# Varying a minibinder against a DsrE/DsrF-like protein

The target is a DsrE/DsrF-like family protein from Burkholderiales, possibly just one domain of it. The binder is a 74-residue helical minibinder.

Target sequence: MSTSRSPAASTASSDWSDLFPARPDASPLRIVLHAPTPGALARARSNLANLRQDRPGAEVRIVINGPAVEALLDAAPGTPQHLDAAALAHALVCPNTLRKLGREAPAGMRVLPQGGIESLALLQQSAWCYVRC

Starting binder: NNPYYNPEFSPEEQEFYEDLIYLLGLRKRRGKLENSEEYFQLLYEEYSEAGIYGFTEEEMKEVFDAALAEVAAE

Here is the predicted structure of the unmutated complex.
Amino acid sequence: MSTSRSPAASTASSDWSDLFPARPDASPLRIVLHAPTPGALARARSNLANLRQDRPGAEVRIVINGPAVEALLDAAPGTPQHLDAAALAHALVCPNTLRKLGREAPAGMRVLPQGGIESLALLQQSAWCYVRC
Amino acid sequence: NNPYYNPEFSPEEQEFYEDLIYLLGLRKRRGKLENSEEYFQLLYEEYSEAGIYGFTEEEMKEVFDAALAEVAAE
Repeated sequence: MSTSRSPAASTASSDWSDLFPARPDASPLRIVLHAPTPGALARARSNLANLRQDRPGAEVRIVINGPAVEALLDAAPGTPQHLDAAALAHALVCPNTLRKLGREAPAGMRVLPQGGIESLALLQQSAWCYVRC
Repeated sequence: NNPYYNPEFSPEEQEFYEDLIYLLGLRKRRGKLENSEEYFQLLYEEYSEAGIYGFTEEEMKEVFDAALAEVAAE
């Protein structure tokens, strides 16, 4: 008589515990989305929207550097690269790219205290999960 | 069904091309397509420093010039 038989829970529609084991003591998920290009910025906006809906306890930030900075500054409302005020609250903008563009960040955009790449490294040392969009 | 698809570009070149069309289109709308060479150098630096693609400057310039021609014709 086997004592290792799992109850009916093993017949659930999906058992993902080999990839996503339960972690009852884990801190909340912290994700930094990296948007270095206009296409990546649009994907980061979509990923942020999904995470806010599906994982409301997660801490999400978007680091925007490189060519994506100009897209962020100039995207028209209604286009995929446009971040509304709620999404902008998650955005962190590279100061080096702003300086190269000769642009200042408008109100509501938070500028990183160091370059975007250095910021991504520091966030990863602080247990933020890095996702390139 | 991509109007900017270019069969001569690799997948990475195609992504770069589409980004450039977008960025140059923003600049055209603002009346700022002048100084295209200066803008190319800025983009070359930004893409190279970020390590986004493994393009040479010559490869990036070819794609940039194609994107500029496309945007200028619109």

The target's site spans several helices and nearby loops. It combines small, largely nonpolar residues, including Pro38, Pro67 and Ala71, with the acidic Glu70 and Asp74 and the basic Arg43, Lys100 and Arg103. The binder meets it with its first two helices and a loop.

Nothing here has been assayed: every structure and every effect on binding is a model's prediction. Each trial is compared with the parent sequence, meaning the best design up to that point.

## Trial 1: L23Y and E49Q

The predicted effect of L23Y with E49Q is that binding gets much weaker. In the parent sequence, Leu23 in helix 1 rests against the target's Pro38 and Glu70, while Glu49 in helix 2 forms a salt bridge with the target's Lys100.

The variant cannot be placed reliably on the target. Tyrosine may be too bulky, and glutamine gives up a charge, but this trial cannot separate those costs. Neither mutation is kept.

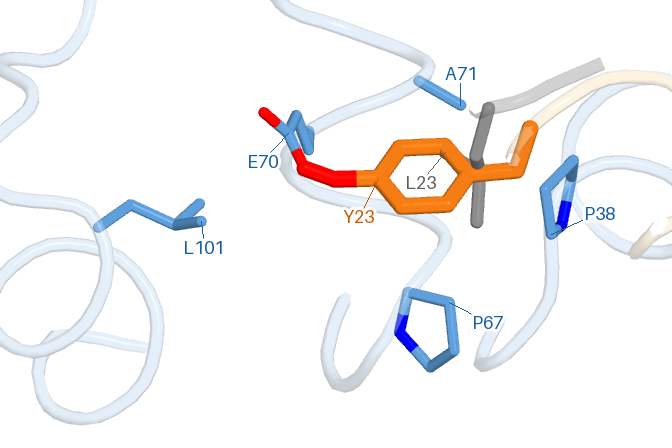
L23Y, with the old side chain in gray, the new one in orange, and the target's Pro38, Pro67, Glu70, Ala71 and Leu101 in blue. Each close-up shows one of several predicted models, with close polar atoms joined by dashes; some don't hold up in repeat predictions, and the text doesn't count them.

## Trial 2: L26Y and E46P

Introduced together, L26Y and E46P are a predicted setback for binding. In helix 1, Tyr26 keeps leucine's contact with the target's Asp74, reaches its Ala75 and hydrogen bonds to the backbone of its Ala76.

In helix 2, Pro46 only grazes the target's Gly66 and Pro67, and loses glutamate's bonds to the target's Thr97 and Lys100, although the binder's Glu45 picks up the salt bridge. Proline also tends to disrupt helices, so it may outweigh any benefit from the tyrosine. Both mutations are dropped.

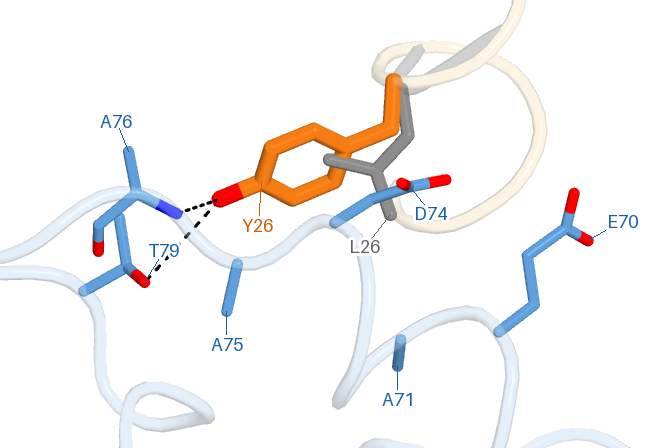
L26Y beside the target's Asp74, Ala75 and Ala76.

## Trial 3: D19Y

With D19Y, modelled binding suffers badly. Asp19, in helix 1, lies against the target's Pro38 and hydrogen bonds to the backbone of its Gly39. The variant has no dependable bound structure. A short carboxylate is a good partner for a backbone NH, and a long aromatic side chain probably cannot reproduce that geometry.

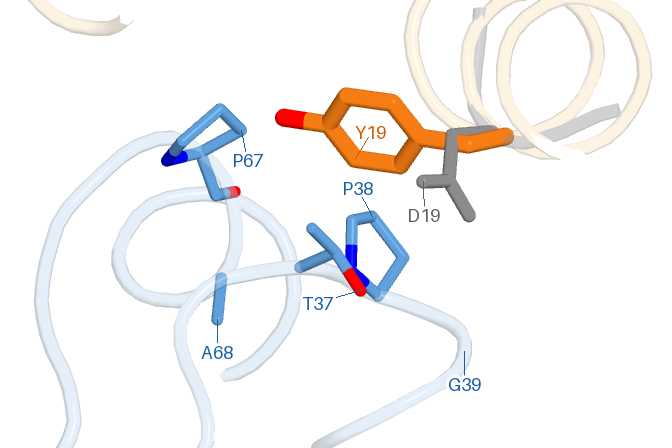
D19Y, laid onto the earlier design's pose, near the target's Thr37, Pro38 and Gly39.

## Trial 4: Y22F

The Y22F variant's predicted affinity rises above that of the parent sequence. This helix 1 ring still touches the target's Pro38, Ala71 and Gln81, and now meets its Ala75 too. Removing the hydroxyl plausibly lets the ring settle more comfortably on a largely nonpolar patch. Y22F joins the parent sequence.

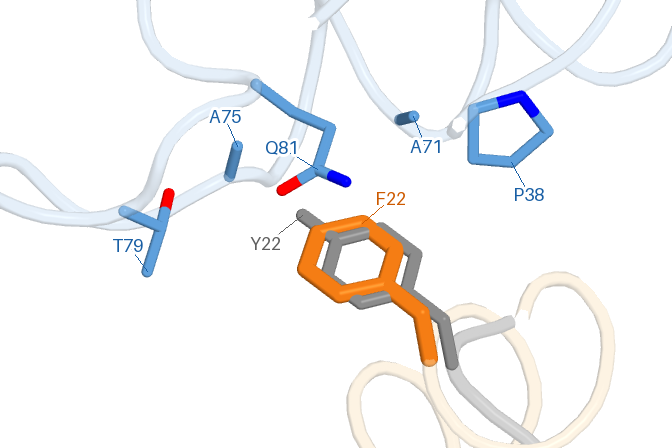
Y22F among the target's Pro38, Ala71, Ala75 and Gln81.

## Trial 5: L23Q

The expected effect of L23Q is much weaker binding. In the updated parent sequence, Leu23 nestles against the target's Pro38, Glu70 and Ala71. With glutamine, no convincing complex emerges. The two side chains are similar in size, which suggests that the trouble is burying a polar amide.

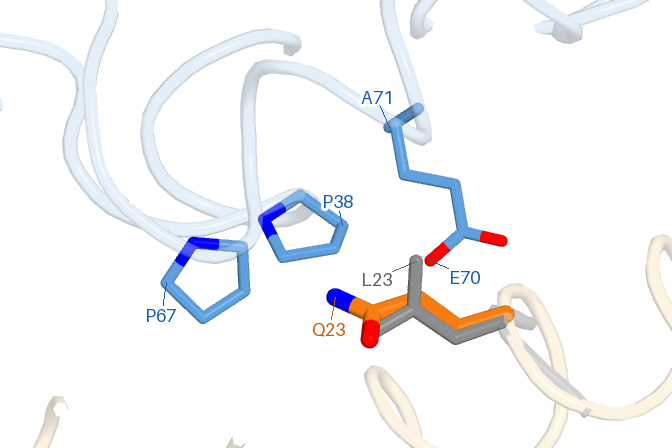
L23Q, overlaid on the earlier design's pose, with the target's Pro38, Pro67, Glu70 and Ala71.

## Trial 6: L23Y and L26F

Introduced into this binder, L23Y and L26F are a severe setback for predicted binding. They replace the leucines that cover the target's Pro38, Glu70, Ala71 and Asp74, and the binder's placement becomes uncertain. Both variants carrying Tyr23 fare very poorly, hinting at crowding there, though neither tests it alone.

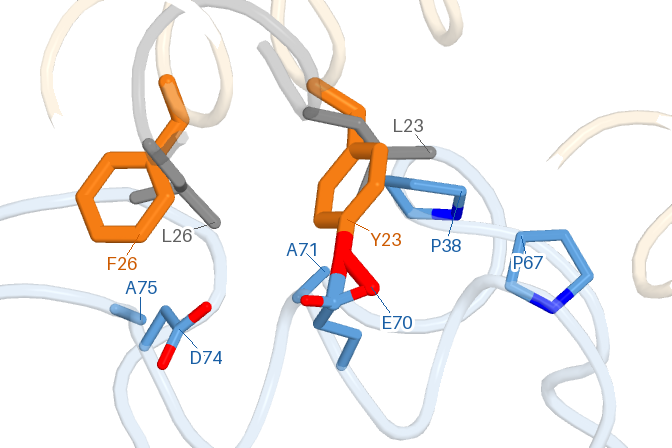
L23Y and L26F facing the target's Pro38, Glu70, Ala71 and Asp74.

## Trial 7: R27A

In the case of R27A, computed binding suffers. Arg27, in helix 1, forms a salt bridge with the target's Glu70, whereas alanine makes no lasting contact. The binder's Leu23 also loses touch with the target's Ala71, so the arginine may both attract the acid and help seat the helix.

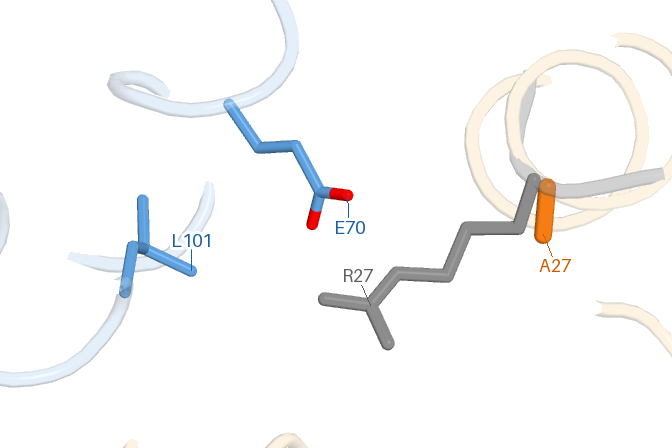
R27A near the target's Glu70 and Leu101.

## Trial 8: L26R

The L26R variant's predicted affinity sinks far below that of the parent sequence. Leu26 leans on the target's Asp74, so a positive charge might seem attractive, yet the variant finds no reliable binding position. The binder's Arg30 already pairs with that aspartate, and another arginine may crowd like charges together while sacrificing leucine's fit.

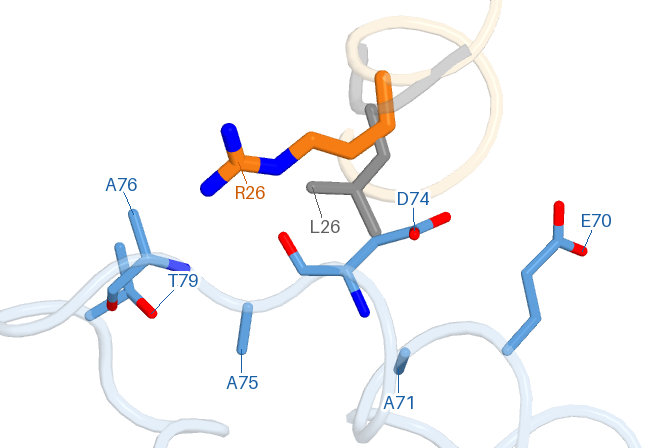
L26R beside the target's Glu70, Asp74 and Ala75.

## Trial 9: L23I and I52L

The modelled effect of L23I with I52L is that binding gets weaker. Ile23 still touches the target's Pro38, Glu70 and Ala71, and Leu52, in the binder's loop, still touches the target's Pro36 and Thr37. The binder even gains a salt bridge from Arg30 to the target's Glu70 and a hydrogen bond from Glu46 to the target's Thr97.

These contacts do not explain the decline. Isoleucine is less at home in a helix than leucine, but either mutation could be responsible, and neither is kept.

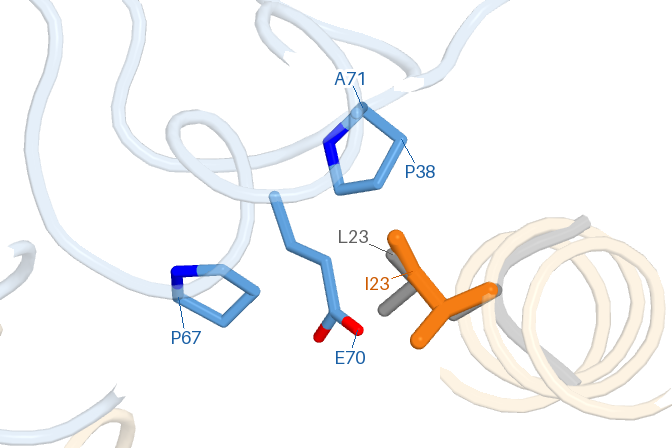
L23I with the target's Pro38, Pro67, Glu70 and Ala71.

## Trial 10: D19K and R30G

Introduced as a pair, D19K and R30G are a major setback for expected binding, leaving no trustworthy bound arrangement. Lysine cannot accept the hydrogen bond that Asp19 takes from the target's Gly39. Glycine removes Arg30's salt bridge with the target's Asp74 and may loosen helix 1. Either loss could contribute.

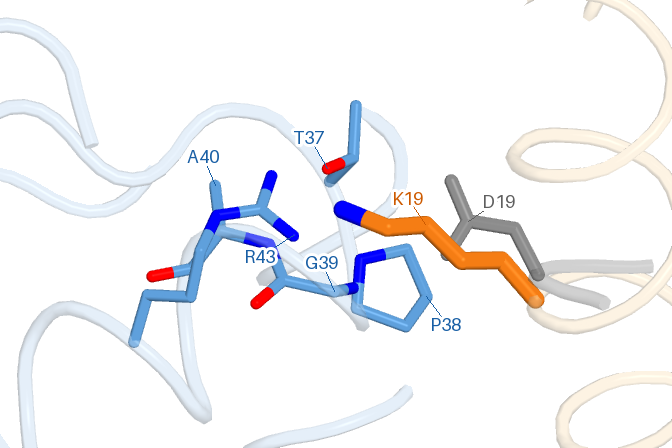
D19K, laid onto the earlier design's pose, near the target's Pro38, Gly39 and Arg43.

## Trial 11: R29K

With R29K, predicted binding is essentially unaffected. Arg29, in helix 1, only brushes the target's Asp74, and lysine makes no persistent contact. The swap preserves charge at the fringe of the interface, which probably explains why it matters so little. The parent sequence keeps Arg29.

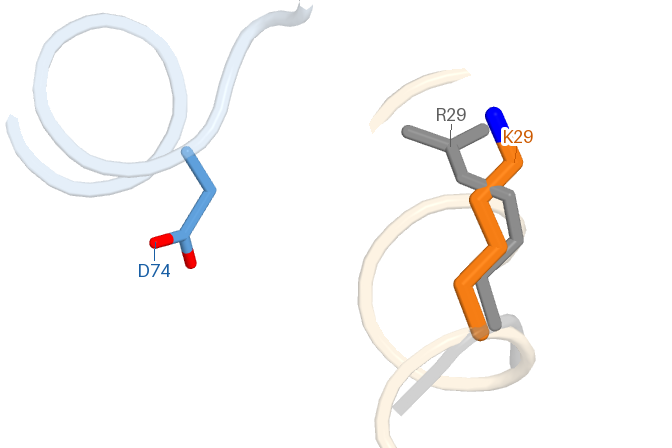
R29K and the target's Asp74.

## Trial 12: R27K

The R27K variant's computed affinity falls below that of the parent sequence. Lysine preserves the salt bridge to the target's Glu70, but the binder's Leu23 and Glu46 lose contact with the target's Ala71 and Gly66, respectively. Taken with R27A, this suggests that charge alone is not enough, and that arginine's reach and broad guanidinium group help position the binder.

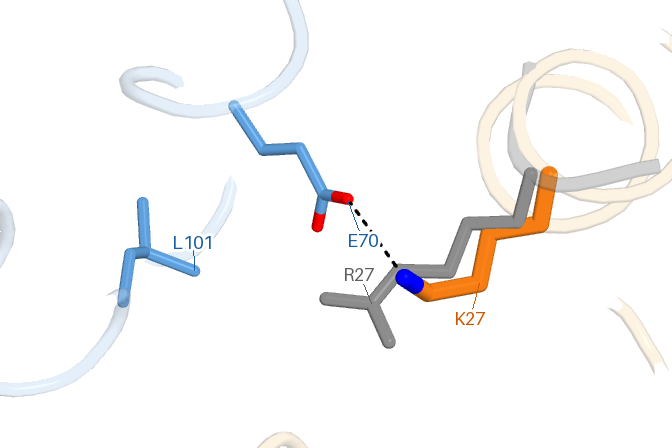
R27K near the target's Glu70 and Leu101.

## Trial 13: L23E

The predicted effect of L23E is that binding gets far weaker. The variant has no credible docked structure. Leucine's place against the target's Pro38, Glu70 and Ala71 looks especially hostile to glutamate, which would have to shed water while sitting beside another negative charge.

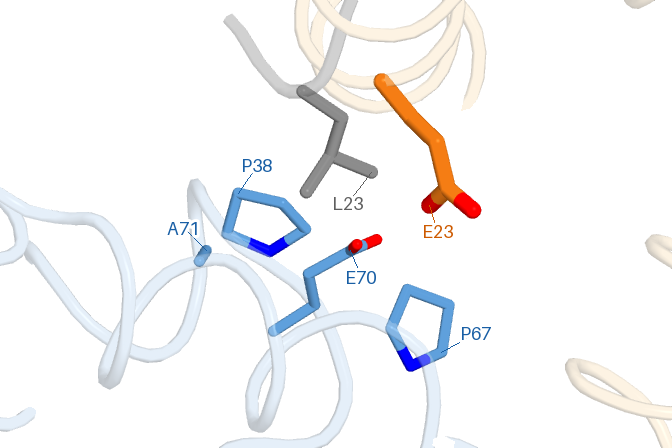
L23E among the target's Pro38, Pro67, Glu70 and Ala71.

## Trial 14: E46L

Introduced into this binder, E46L is a predicted improvement for binding. Glu46 lies against the target's Gly66 and Pro67 and forms a salt bridge with its Lys100. Leucine gives up the bridge but nestles against the same residues, and the binder's Glu45 now touches that lysine as well.

Lysine has a long hydrocarbon stem, so this patch may suit a nonpolar partner better than its charge implies. Unlike the proline in trial 2, leucine offers both reach and a liking for helices. E46L is carried forward with Y22F.

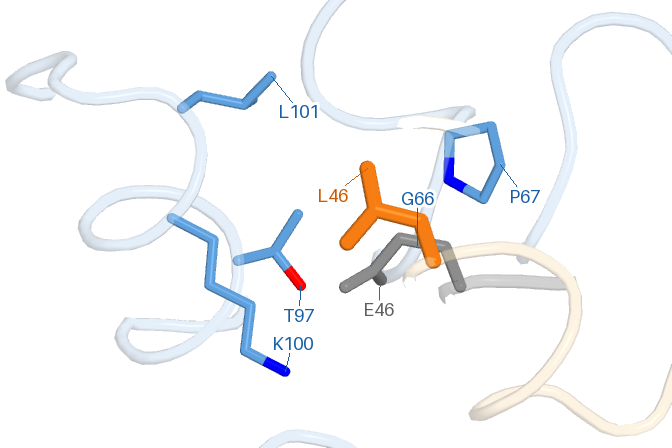
E46L beside the target's Gly66, Pro67, Thr97 and Lys100.

## Trial 15: R30I

As for R30I, modelled binding suffers. Arg30 pairs with the target's Asp74 but also sits near the target's positively charged Arg103. Isoleucine removes that possible repulsion, yet makes no stable contact of its own. The salt bridge appears to be worth more than the repulsion costs, and Arg30 stays.

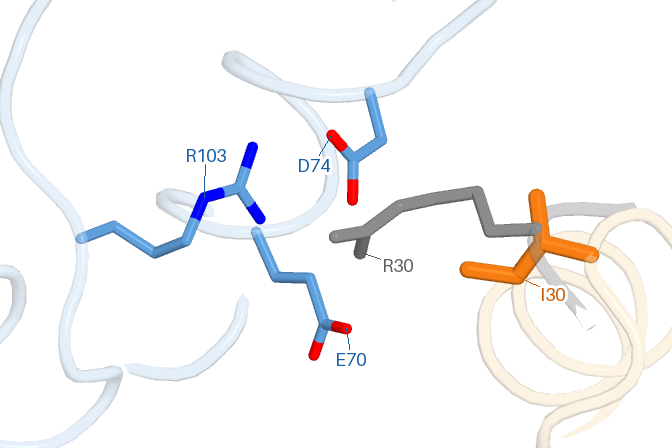
R30I with the target's Glu70, Asp74 and Arg103.

## Trial 16: F16L and V63I

With F16L and V63I, predicted affinity rises above that of the parent sequence. Neither position 16 in helix 1 nor position 63 in helix 3 makes sustained contact with the target, before or after, so the contacts offer no explanation. The pair may adjust the binder's own packing, but neither mutation can be credited alone. Both are kept.

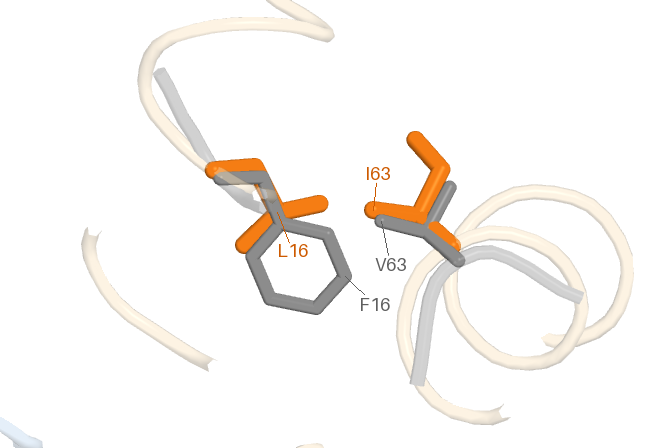
F16L and V63I, with no target residue close enough to be drawn.

## The resulting design

The best design combines F16L, Y22F, E46L and V63I. It ranks far above the start, and its interface is predicted with confidence.

Final binder: NNPYYNPEFSPEEQELYEDLIFLLGLRKRRGKLENSEEYFQLLYELYSEAGIYGFTEEEMKEIFDAALAEVAAE

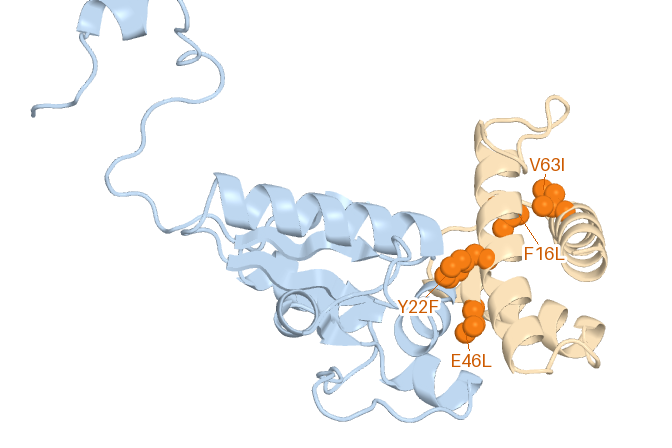
The whole final complex, with the target in pale blue, the binder in pale orange and the side chains that differ from the start as orange spheres.

## What this target wants

The predictions favor a closely fitted nonpolar center. That means phenylalanine at binder position 22 and leucine at 23 over the target's Pro38 and Ala71, leucine at 26 against its Asp74, and leucine at 46 against its Pro67 and Lys100.

Around that center, they favor specific polar partners: the binder's Asp19 for the backbone of the target's Gly39, and the binder's Arg27 and Arg30 for the target's Glu70 and Asp74.

Other contacts in the final model are never tested on their own. The binder's Glu15 pairs with the target's Arg43, and its Glu45 and Glu49 with the target's Lys100. Its Tyr39 hydrogen bonds to the target's Glu70, while its Tyr47 and Ile52 cover the area around the target's Thr37.

On the binder, the predictions argue against polar or charged residues at 23, tyrosine at 19, arginine at 26, and shorter replacements for the arginines at 27 and 30. Tyrosine at 23, lysine at 19 and proline at 46 also look unfavorable, though that evidence comes only from paired mutations.